Substitutions in an antibody Fv modelled against a bacterial acyl carrier protein

The target, acyl carrier protein: MNNRMKYNKVFTTLFNINDSQLNEDFTFNNVENWDSIVHLSLITELEYTFNIMFETEDILSFGSYENGMRILEKYEISFNDV

The starting Fv, numbered sequentially along each chain: VH: QVQLVQSGAEVKKPGSSVKVSCKASGGTFDNQIISWVRQAPGQGLEWMGWIVTNFGTPNYAQKFQGRVIITADESSNTAYMELNSLKSEDTAVYYCAKSPSPSDESESFGDFLPLDIWGQGTMVTVSS VL: DIVLTQTPLSLPVSLGDQASISCRSSQSLVDGEGIIFLHWYLQKPGQSPKLLIYKASNRASGVPDRFSGSGSGTDFTLKISRVEAEDLGVYFCSQTLNFRRYTFGAGTKLELK

Predicted structure:
């Protein structure tokens, strides 16, 4: 499974949605069931999935599906699959 | 009002394991953050890790990584903490504690992180 | 780790005194949105800890208004305007800014002279 597929699977499983709902508008502020508790679950699952440990600043500023990928690139996880 | 009721006191030998249970009553258990905190006799509080009950993936304090297993069973409203390879230094009261549940209202991230409800504690004594 | 330093470690009082407890953090506990991740707990003798103040200054449910919290950044204070017998015990500050490593101060024991 490529990095994008692994990333998407974390979101679709946690939020009980499909890939078509994952876009730049999928944000902490827009998604009703994306609360602080769900956010901590998301962070923990991404850490396990990619074998990383987020800095606290990156956890707090995660913000969205799209920005999460930019943050993960700081941890050498590439999403440049075309 | 949610209450957290823990399993009873235990006396253990060095090198053994202990599994403490924490059952929620009087409320829901889904979508909760359950933390484990210990307190050695006459000492302060030490956070061990947490789990989100509906997702089941725990987060461990680095000190306990590899020795602690935190789990949750939504069907029984019970969280568990298992500590392996016990040493005399592990003699402590072990608490489970719950963070507040999120509301339907929009809230800032982090509003639900303090430990709101605490179990009664479980004394674990490790001695020869 | 975020280190929390409480002073004093022991605070002898008479009933009716004003009490003040300090908690200093090794780094700022305020995020970019102004959320403060510092909390206070009281552990009465023989009991579990109880949440007293959250986010530096908000009283938890059922906490009397003689308890007040203040501070921002790295320096925080808990005040009790008139100490009562039920207020005796150990007060802990705690931070939740680091979601993977909550830490506690060493505690301040509020006790009778």

All structures and binding outcomes below came from computation, and none was measured.

Trial 1 made heavy-chain D104→E + S106→I + F109→I, and the prediction was that binding stayed about the same. In CDR-H3, F109 had lain against the target's S36, H39, L40 and L60, while the smaller isoleucine kept only the leucines. Positions 104 and 106 made no lasting contact. The starting design remained the template, meaning the best design so far.

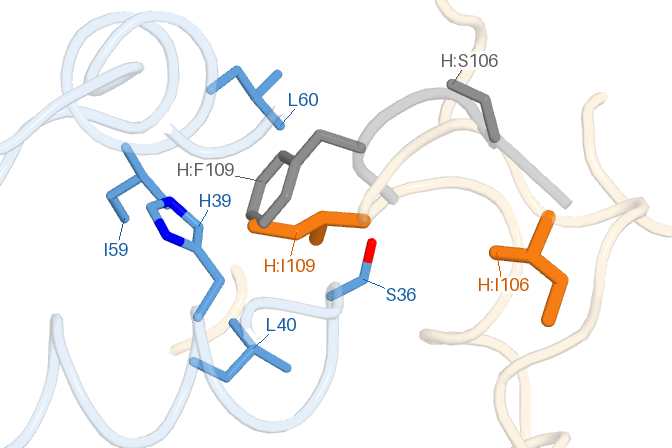
Heavy-chain F109→I and S106→I by target S36, H39, L40, I59 and L60, with the old binder overlaid on the new pose, old side chains gray, new ones orange and target residues blue. Each close-up shows one of several predicted models, with close polar atoms joined by dashes; the text counts only contacts that most of the models share.

Trial 2 made heavy-chain S103→G + F109→I + F112→L with light-chain F37→W, and the computed verdict was better binding. Heavy-chain L112 kept the target's S36 and added I37, a natural hydrophobic partner. In CDR-L1, W37 rested on target T56, where phenylalanine had only grazed L60. I109 behaved as before, and G103 made no steady contact. No substitution could be credited alone, and the set became the template.

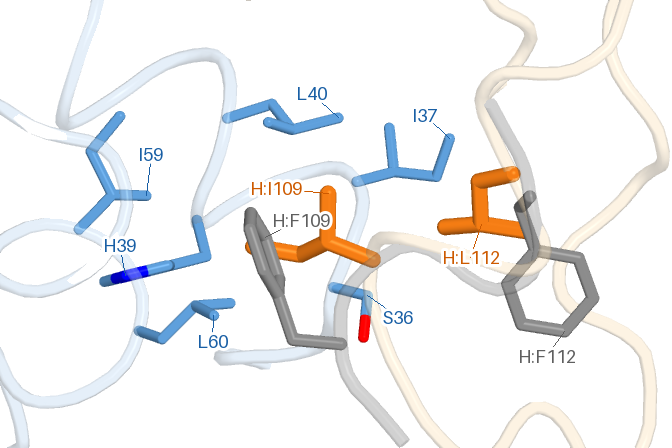
Heavy-chain F109→I and F112→L near target S36, I37, H39, L40, I59 and L60, with the old binder overlaid on the new pose.

Trial 3, heavy-chain Q32→S with light-chain E33→N + L97→F, improved predicted affinity. In CDR-L3, F97 held the target's T56 as leucine had, by packing and a backbone hydrogen bond, and the other two positions stayed off the target. Light-chain D31 and F99 gained contact with target L60, so the benefit may have been indirect. All three were carried forward.

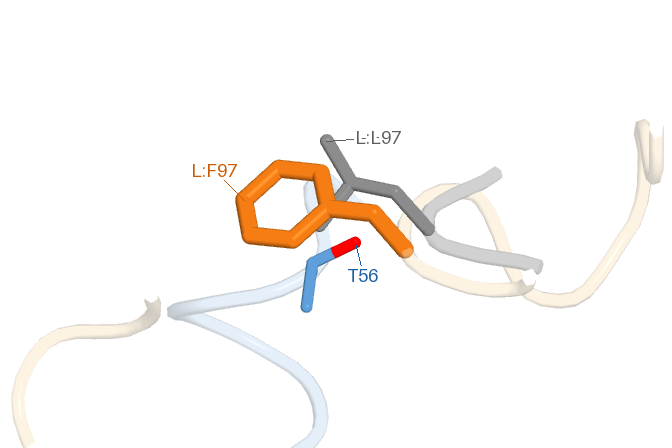
Light-chain L97→F beside target T56.

In trial 4, after heavy-chain F55→M + L113→V with light-chain R101→L, modelled binding was worse than the template's. In CDR-H2, F55 had covered the target's L14, V38 and S41, whereas methionine merely brushed E45. The other substitutions removed faint contacts with target L40 and M53. Uncovering the largely hydrophobic patch was a plausible cost, and the set was dropped.

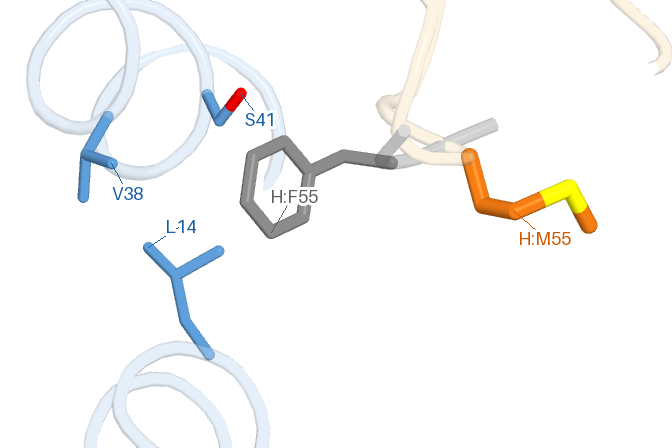
Heavy-chain F55→M with target L14, V38 and S41.

Trial 5 swapped in heavy-chain N59→Y + P102→W + L112→F and produced a weaker predicted binder. Y59 lost asparagine's hydrogen bond to target T44, and W102 lost proline's contact with target I37, though F112 kept leucine's partners. Heavy-chain N31 also let go of target D35 and I37. The larger rings bought no new contacts, and the template stood.

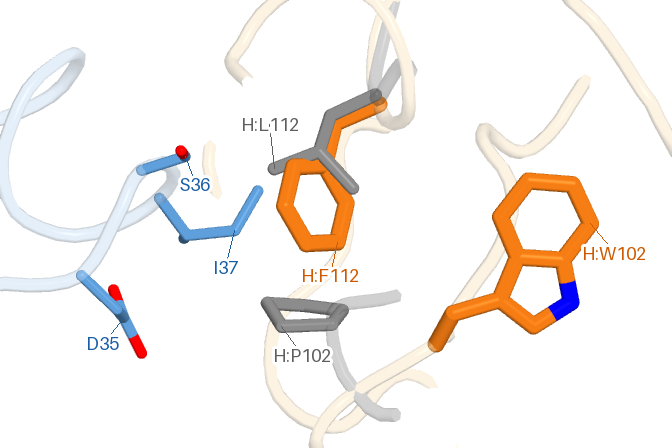
Heavy-chain L112→F and P102→W near target D35, S36 and I37.

Trial 6, heavy-chain S106→I alone, looked like a wash in the model. Serine had made no steady contact, and isoleucine only skimmed the target's S36, probably burying too little surface to matter. It was not kept.

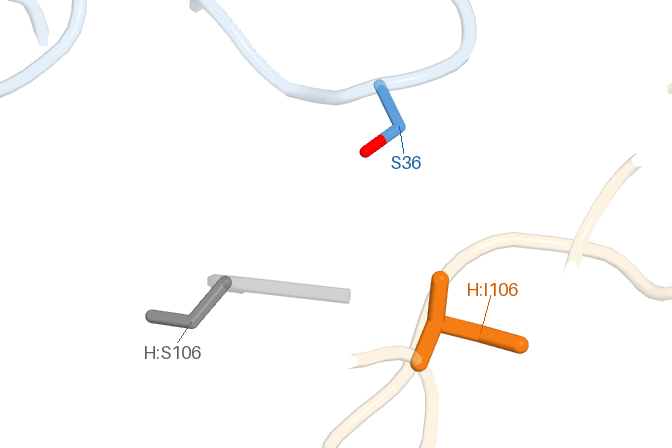
Heavy-chain S106→I near target S36, with the old binder overlaid on the new pose.

Trial 7 made heavy-chain S108→Y with light-chain F97→L + F99→Y, and binding was expected to be about unchanged. Light-chain Y99 kept the target's L40 and I59 but traded T56 and L60 for I43 and a hydrogen bond to E47, perhaps an even exchange. L97 held target T56 as before, and heavy-chain Y108 touched the target only lightly. The template was retained.

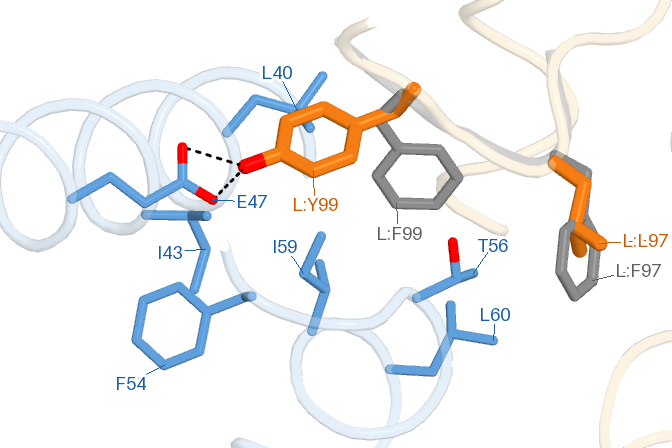
Light-chain F99→Y and F97→L among target L40, I43, E47, F54, T56, I59 and L60.

For trial 8, heavy-chain F55→W + I109→M with light-chain F99→Y, the computed call was worse binding. W55 lost the target's V38 while reaching T13 and E45. M109 found target F28 but gave up L40 and S36, including a backbone hydrogen bond to the latter. Light-chain Y99 again lost target T56 and L60, now without bonding to E47. These losses apparently outweighed the gains, and nothing was kept.

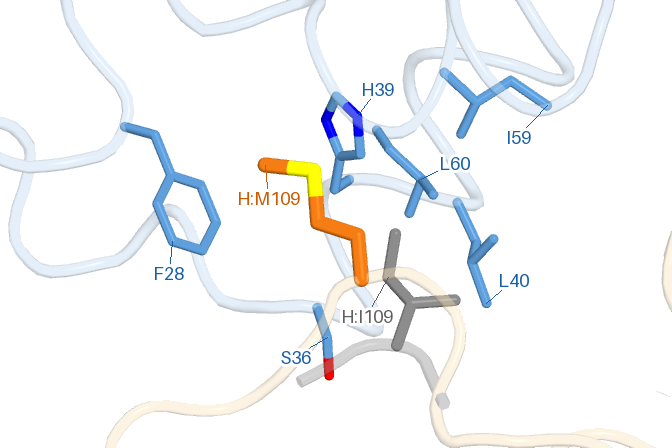
Heavy-chain I109→M with target F28, S36, H39, L40, I59 and L60.

Trial 9, heavy-chain F55→Y + T57→P + N59→Y with light-chain R101→H, weakened predicted affinity. Y55 no longer reached the target's V38. P57 added contact with target Y48 but, lacking threonine's hydroxyl, lost the hydrogen bond to E45. Y59 bonded to target E47 instead of T44, and light-chain H101 lost a faint contact with target M53. The blame could not be divided, and the set was discarded.

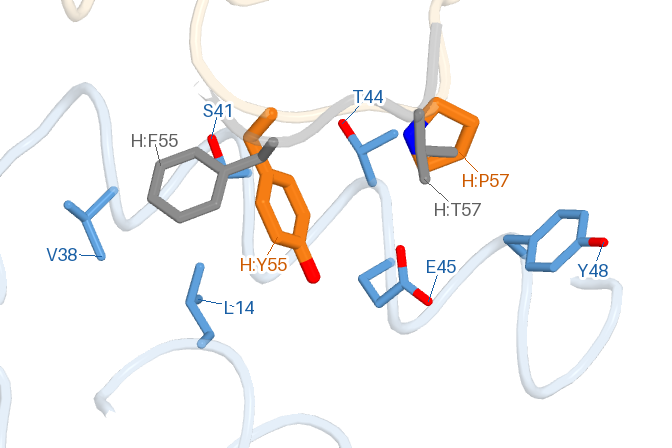
Heavy-chain F55→Y and T57→P by target L14, V38, S41, T44, E45 and Y48.

In trial 10, after heavy-chain N31→Y + P58→F with light-chain G32→D, modelled binding surpassed the template's. The local contacts hardly explained this. In CDR-H1, Y31 lost the hydrogen bond to target D35, while F58 only brushed target T44, as proline had. Light-chain D32 kept a backbone hydrogen bond to target E57 and leaned against it despite their like charges. The gain may have arisen elsewhere, as heavy-chain I33 and W50 closed on target L40. This became the template.

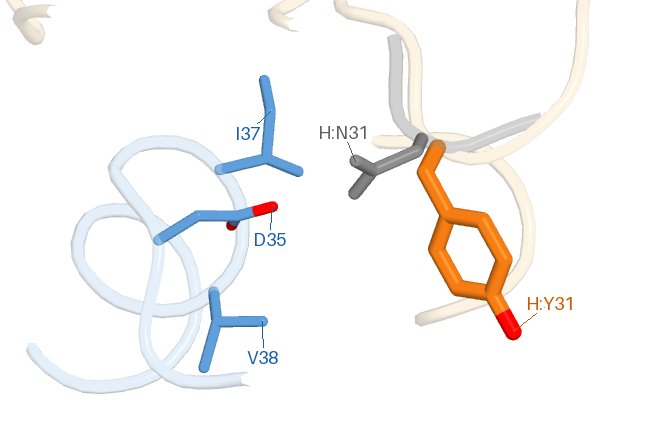
Heavy-chain N31→Y near target D35, I37 and V38.

Trial 11 swapped in heavy-chain S108→D + I109→Y with light-chain F99→P and gave a far weaker predicted binder. Neither heavy-chain position held the target, so the backbone hydrogen bond from 109 to target S36 vanished. Light-chain P99 lost target T56, and light-chain F97 and D32 lost their backbone bonds to target T56 and E57. Proline may have distorted CDR-L3, though it was not tested alone. The template stood.

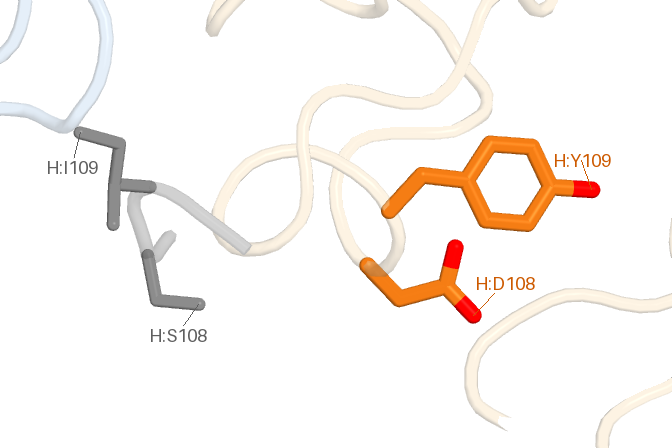
Heavy-chain I109→Y and S108→D, with the old binder overlaid on the new pose and no target residue near enough to draw.

Trial 12, heavy-chain D104→E + E107→G with light-chain D32→S, looked computationally like a draw. Light-chain S32 replaced the like-charge pairing with a hydrogen bond to target E57, and heavy-chain G107 gained a backbone bond to target S36. E104 stayed off the target. Light-chain F99 lost target T56, possibly offsetting these favorable changes, and the set was not adopted.

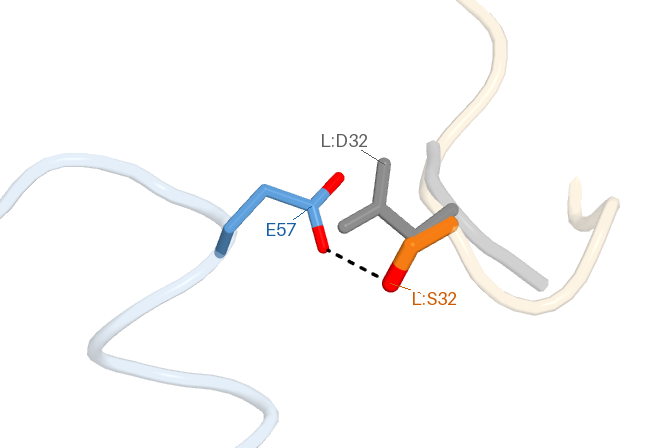
Light-chain D32→S beside target E57.

Trial 13 made light-chain D32→K + F97→Q + R100→I, and the prediction was much weaker binding. K32 formed a salt bridge with target E57 but lost the backbone bond there. Q97 kept its backbone bond to target T56 without the packing. In CDR-L3, R100 had lain against target M53 and formed a salt bridge with E47, which uncharged isoleucine could not replace. The new charge pair did not rescue the set, and it was dropped.

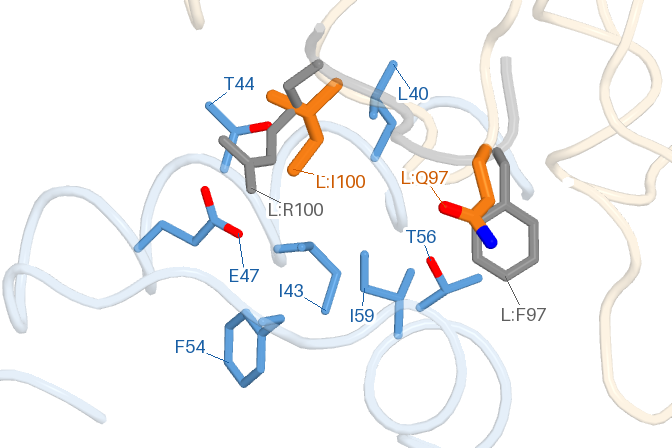
Light-chain R100→I and F97→Q among target L40, I43, T44, E47, F54, T56 and I59.

For trial 14, heavy-chain I33→F + P102→N with light-chain R100→K, the computed verdict was far worse binding. The model could not place the binder reliably, so the new contacts were unknown. Heavy-chain I33 and P102 had both met target I37, I33 had also met L40, and light-chain R100 had paired with target E47. Lysine preserved the charge, but any of the three could have been responsible. None was kept.

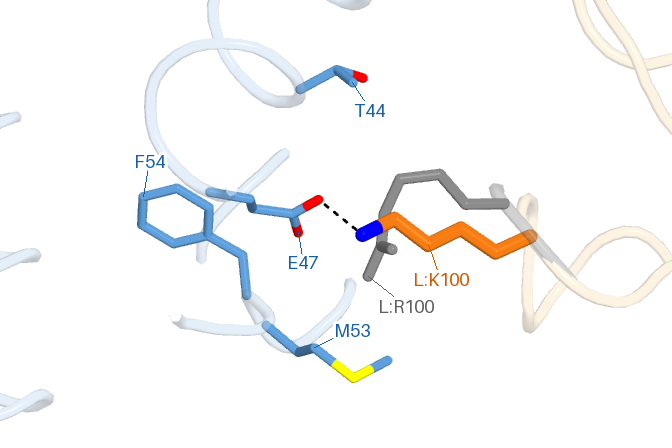
Light-chain R100→K with target T44, E47, M53 and F54.

Trial 15, heavy-chain I33→V alone, left predicted affinity about as it was. Valine, one carbon smaller, only grazed the target's I37 and L40, where isoleucine had sat firmly. Close packing here thus seemed dispensable, and the template kept isoleucine.

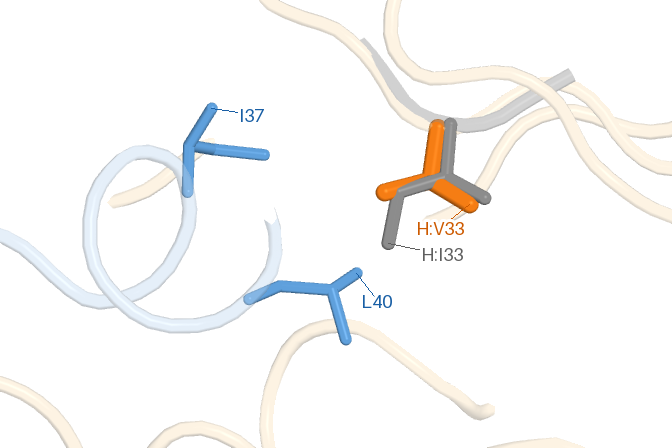
Heavy-chain I33→V by target I37 and L40.

In trial 16, after heavy-chain F55→L + S106→I with light-chain D32→S, modelled binding was better than the template's. L55 gave up the target's I37 and S41 but kept both L14 and V38, unlike methionine, tryptophan or tyrosine. Neighboring T57 regained its hydrogen bond to target E45. I106 skimmed target S36, and light-chain S32 again bonded to target E57. Those two substitutions had appeared in neutral trials, which hinted at leucine's value without isolating it. All three entered the template.

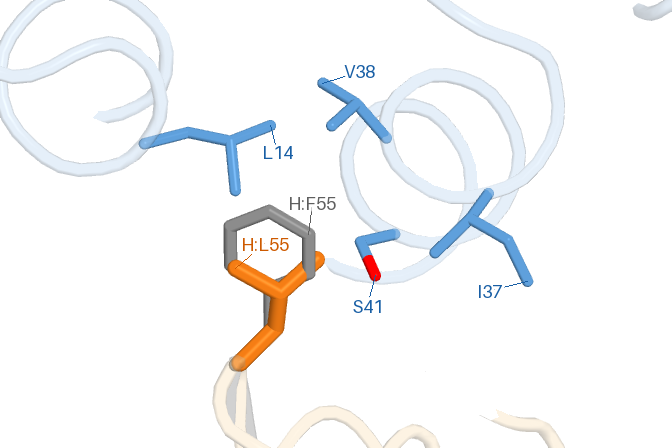
Heavy-chain F55→L with target L14, I37, V38 and S41.

Trial 17 swapped in heavy-chain P114→I alone and yielded a stronger predicted binder. Neither residue steadily touched the target, and heavy-chain F58 even lost a backbone bond to target Y48, so contacts did not explain the gain. Removing proline's constraint may have let CDR-H3 settle differently. The substitution was carried forward.

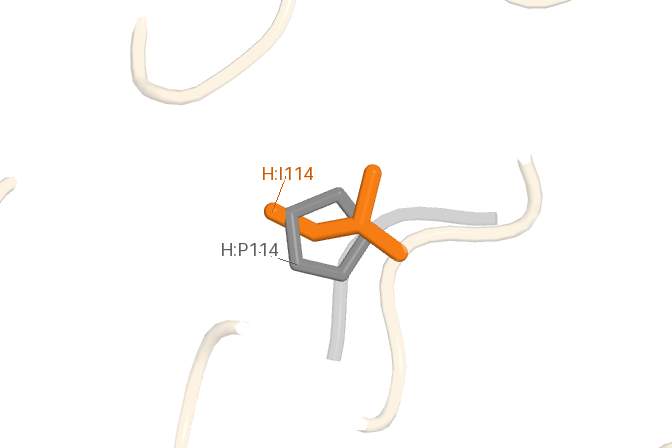
Heavy-chain P114→I, with no target residue near enough to draw.

Trial 18, heavy-chain Y31→N + S101→E with light-chain I35→N, looked level with the template in the model. Heavy-chain N31 brushed target I37, as tyrosine had, and also D35. The other two positions remained off the target, and heavy-chain I33 lost target L40. The set was not adopted.

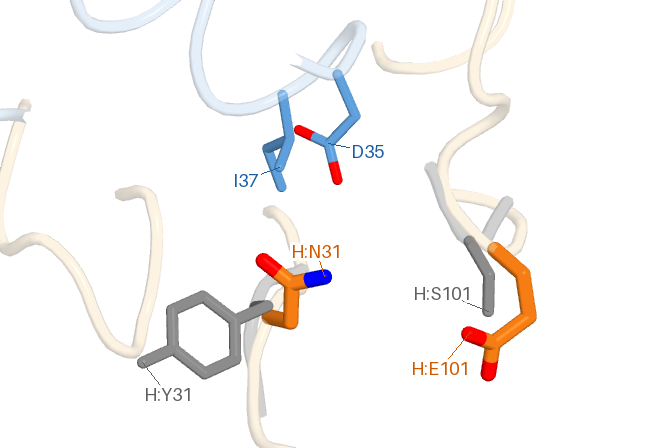
Heavy-chain Y31→N and S101→E near target D35 and I37.

The best design was therefore that of trial 17, which combined the substitutions of trials 2, 3, 10, 16 and 17. It was predicted to bind far better than the start, with a confidently modelled interface.

Its sequence: VH: QVQLVQSGAEVKKPGSSVKVSCKASGGTFDYSIISWVRQAPGQGLEWMGWIVTNLGTFNYAQKFQGRVIITADESSNTAYMELNSLKSEDTAVYYCAKSPSPGDEIESIGDLLILDIWGQGTMVTVSS VL: DIVLTQTPLSLPVSLGDQASISCRSSQSLVDSNGIIWLHWYLQKPGQSPKLLIYKASNRASGVPDRFSGSGSGTDFTLKISRVEAEDLGVYFCSQTFNFRRYTFGAGTKLELK

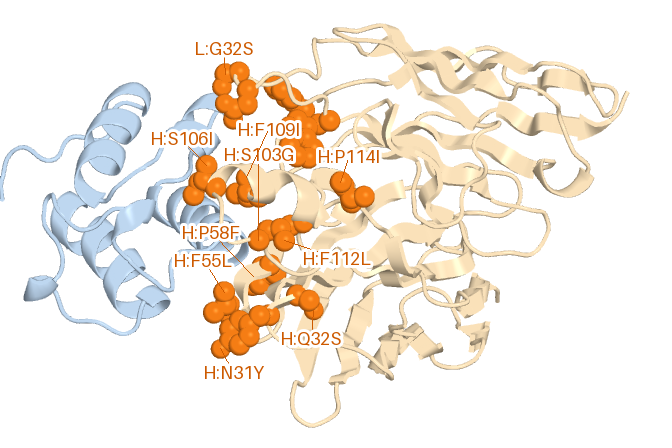
The whole final complex, with the target pale blue, the binder pale orange and side chains differing from the start as orange spheres.

Overall, the predictions favored hydrophobic cover for the target's helical surface. Target I37, H39 and L40 were served by heavy-chain W50, V52, P102, I109 and L112, with I106 also reaching target F28 in the final model. Heavy-chain 55 did best with leucine or phenylalanine spanning target L14 and V38, and light-chain F99 covered target T56, I59 and L60.

The target's acidic residues favored matched polar partners: light-chain R100 for E47, light-chain S32 for E57 and the hydroxyl of heavy-chain T57 for E45. Backbone hydrogen bonds from light-chain 97 to target T56 and heavy-chain G103 to target S36 completed the interface. Away from it, the predictions preferred isoleucine to proline at heavy-chain 114.

The models argued against sets that replaced light-chain R100, even with lysine, or put proline at light-chain 99 or heavy-chain 57. They also disfavored sets with methionine or tyrosine at heavy-chain 109, tyrosine at heavy-chain 59, a replacement for heavy-chain P102, or a residue at heavy-chain 55 that abandoned target V38. Because these substitutions came in groups, each warning remained an inference.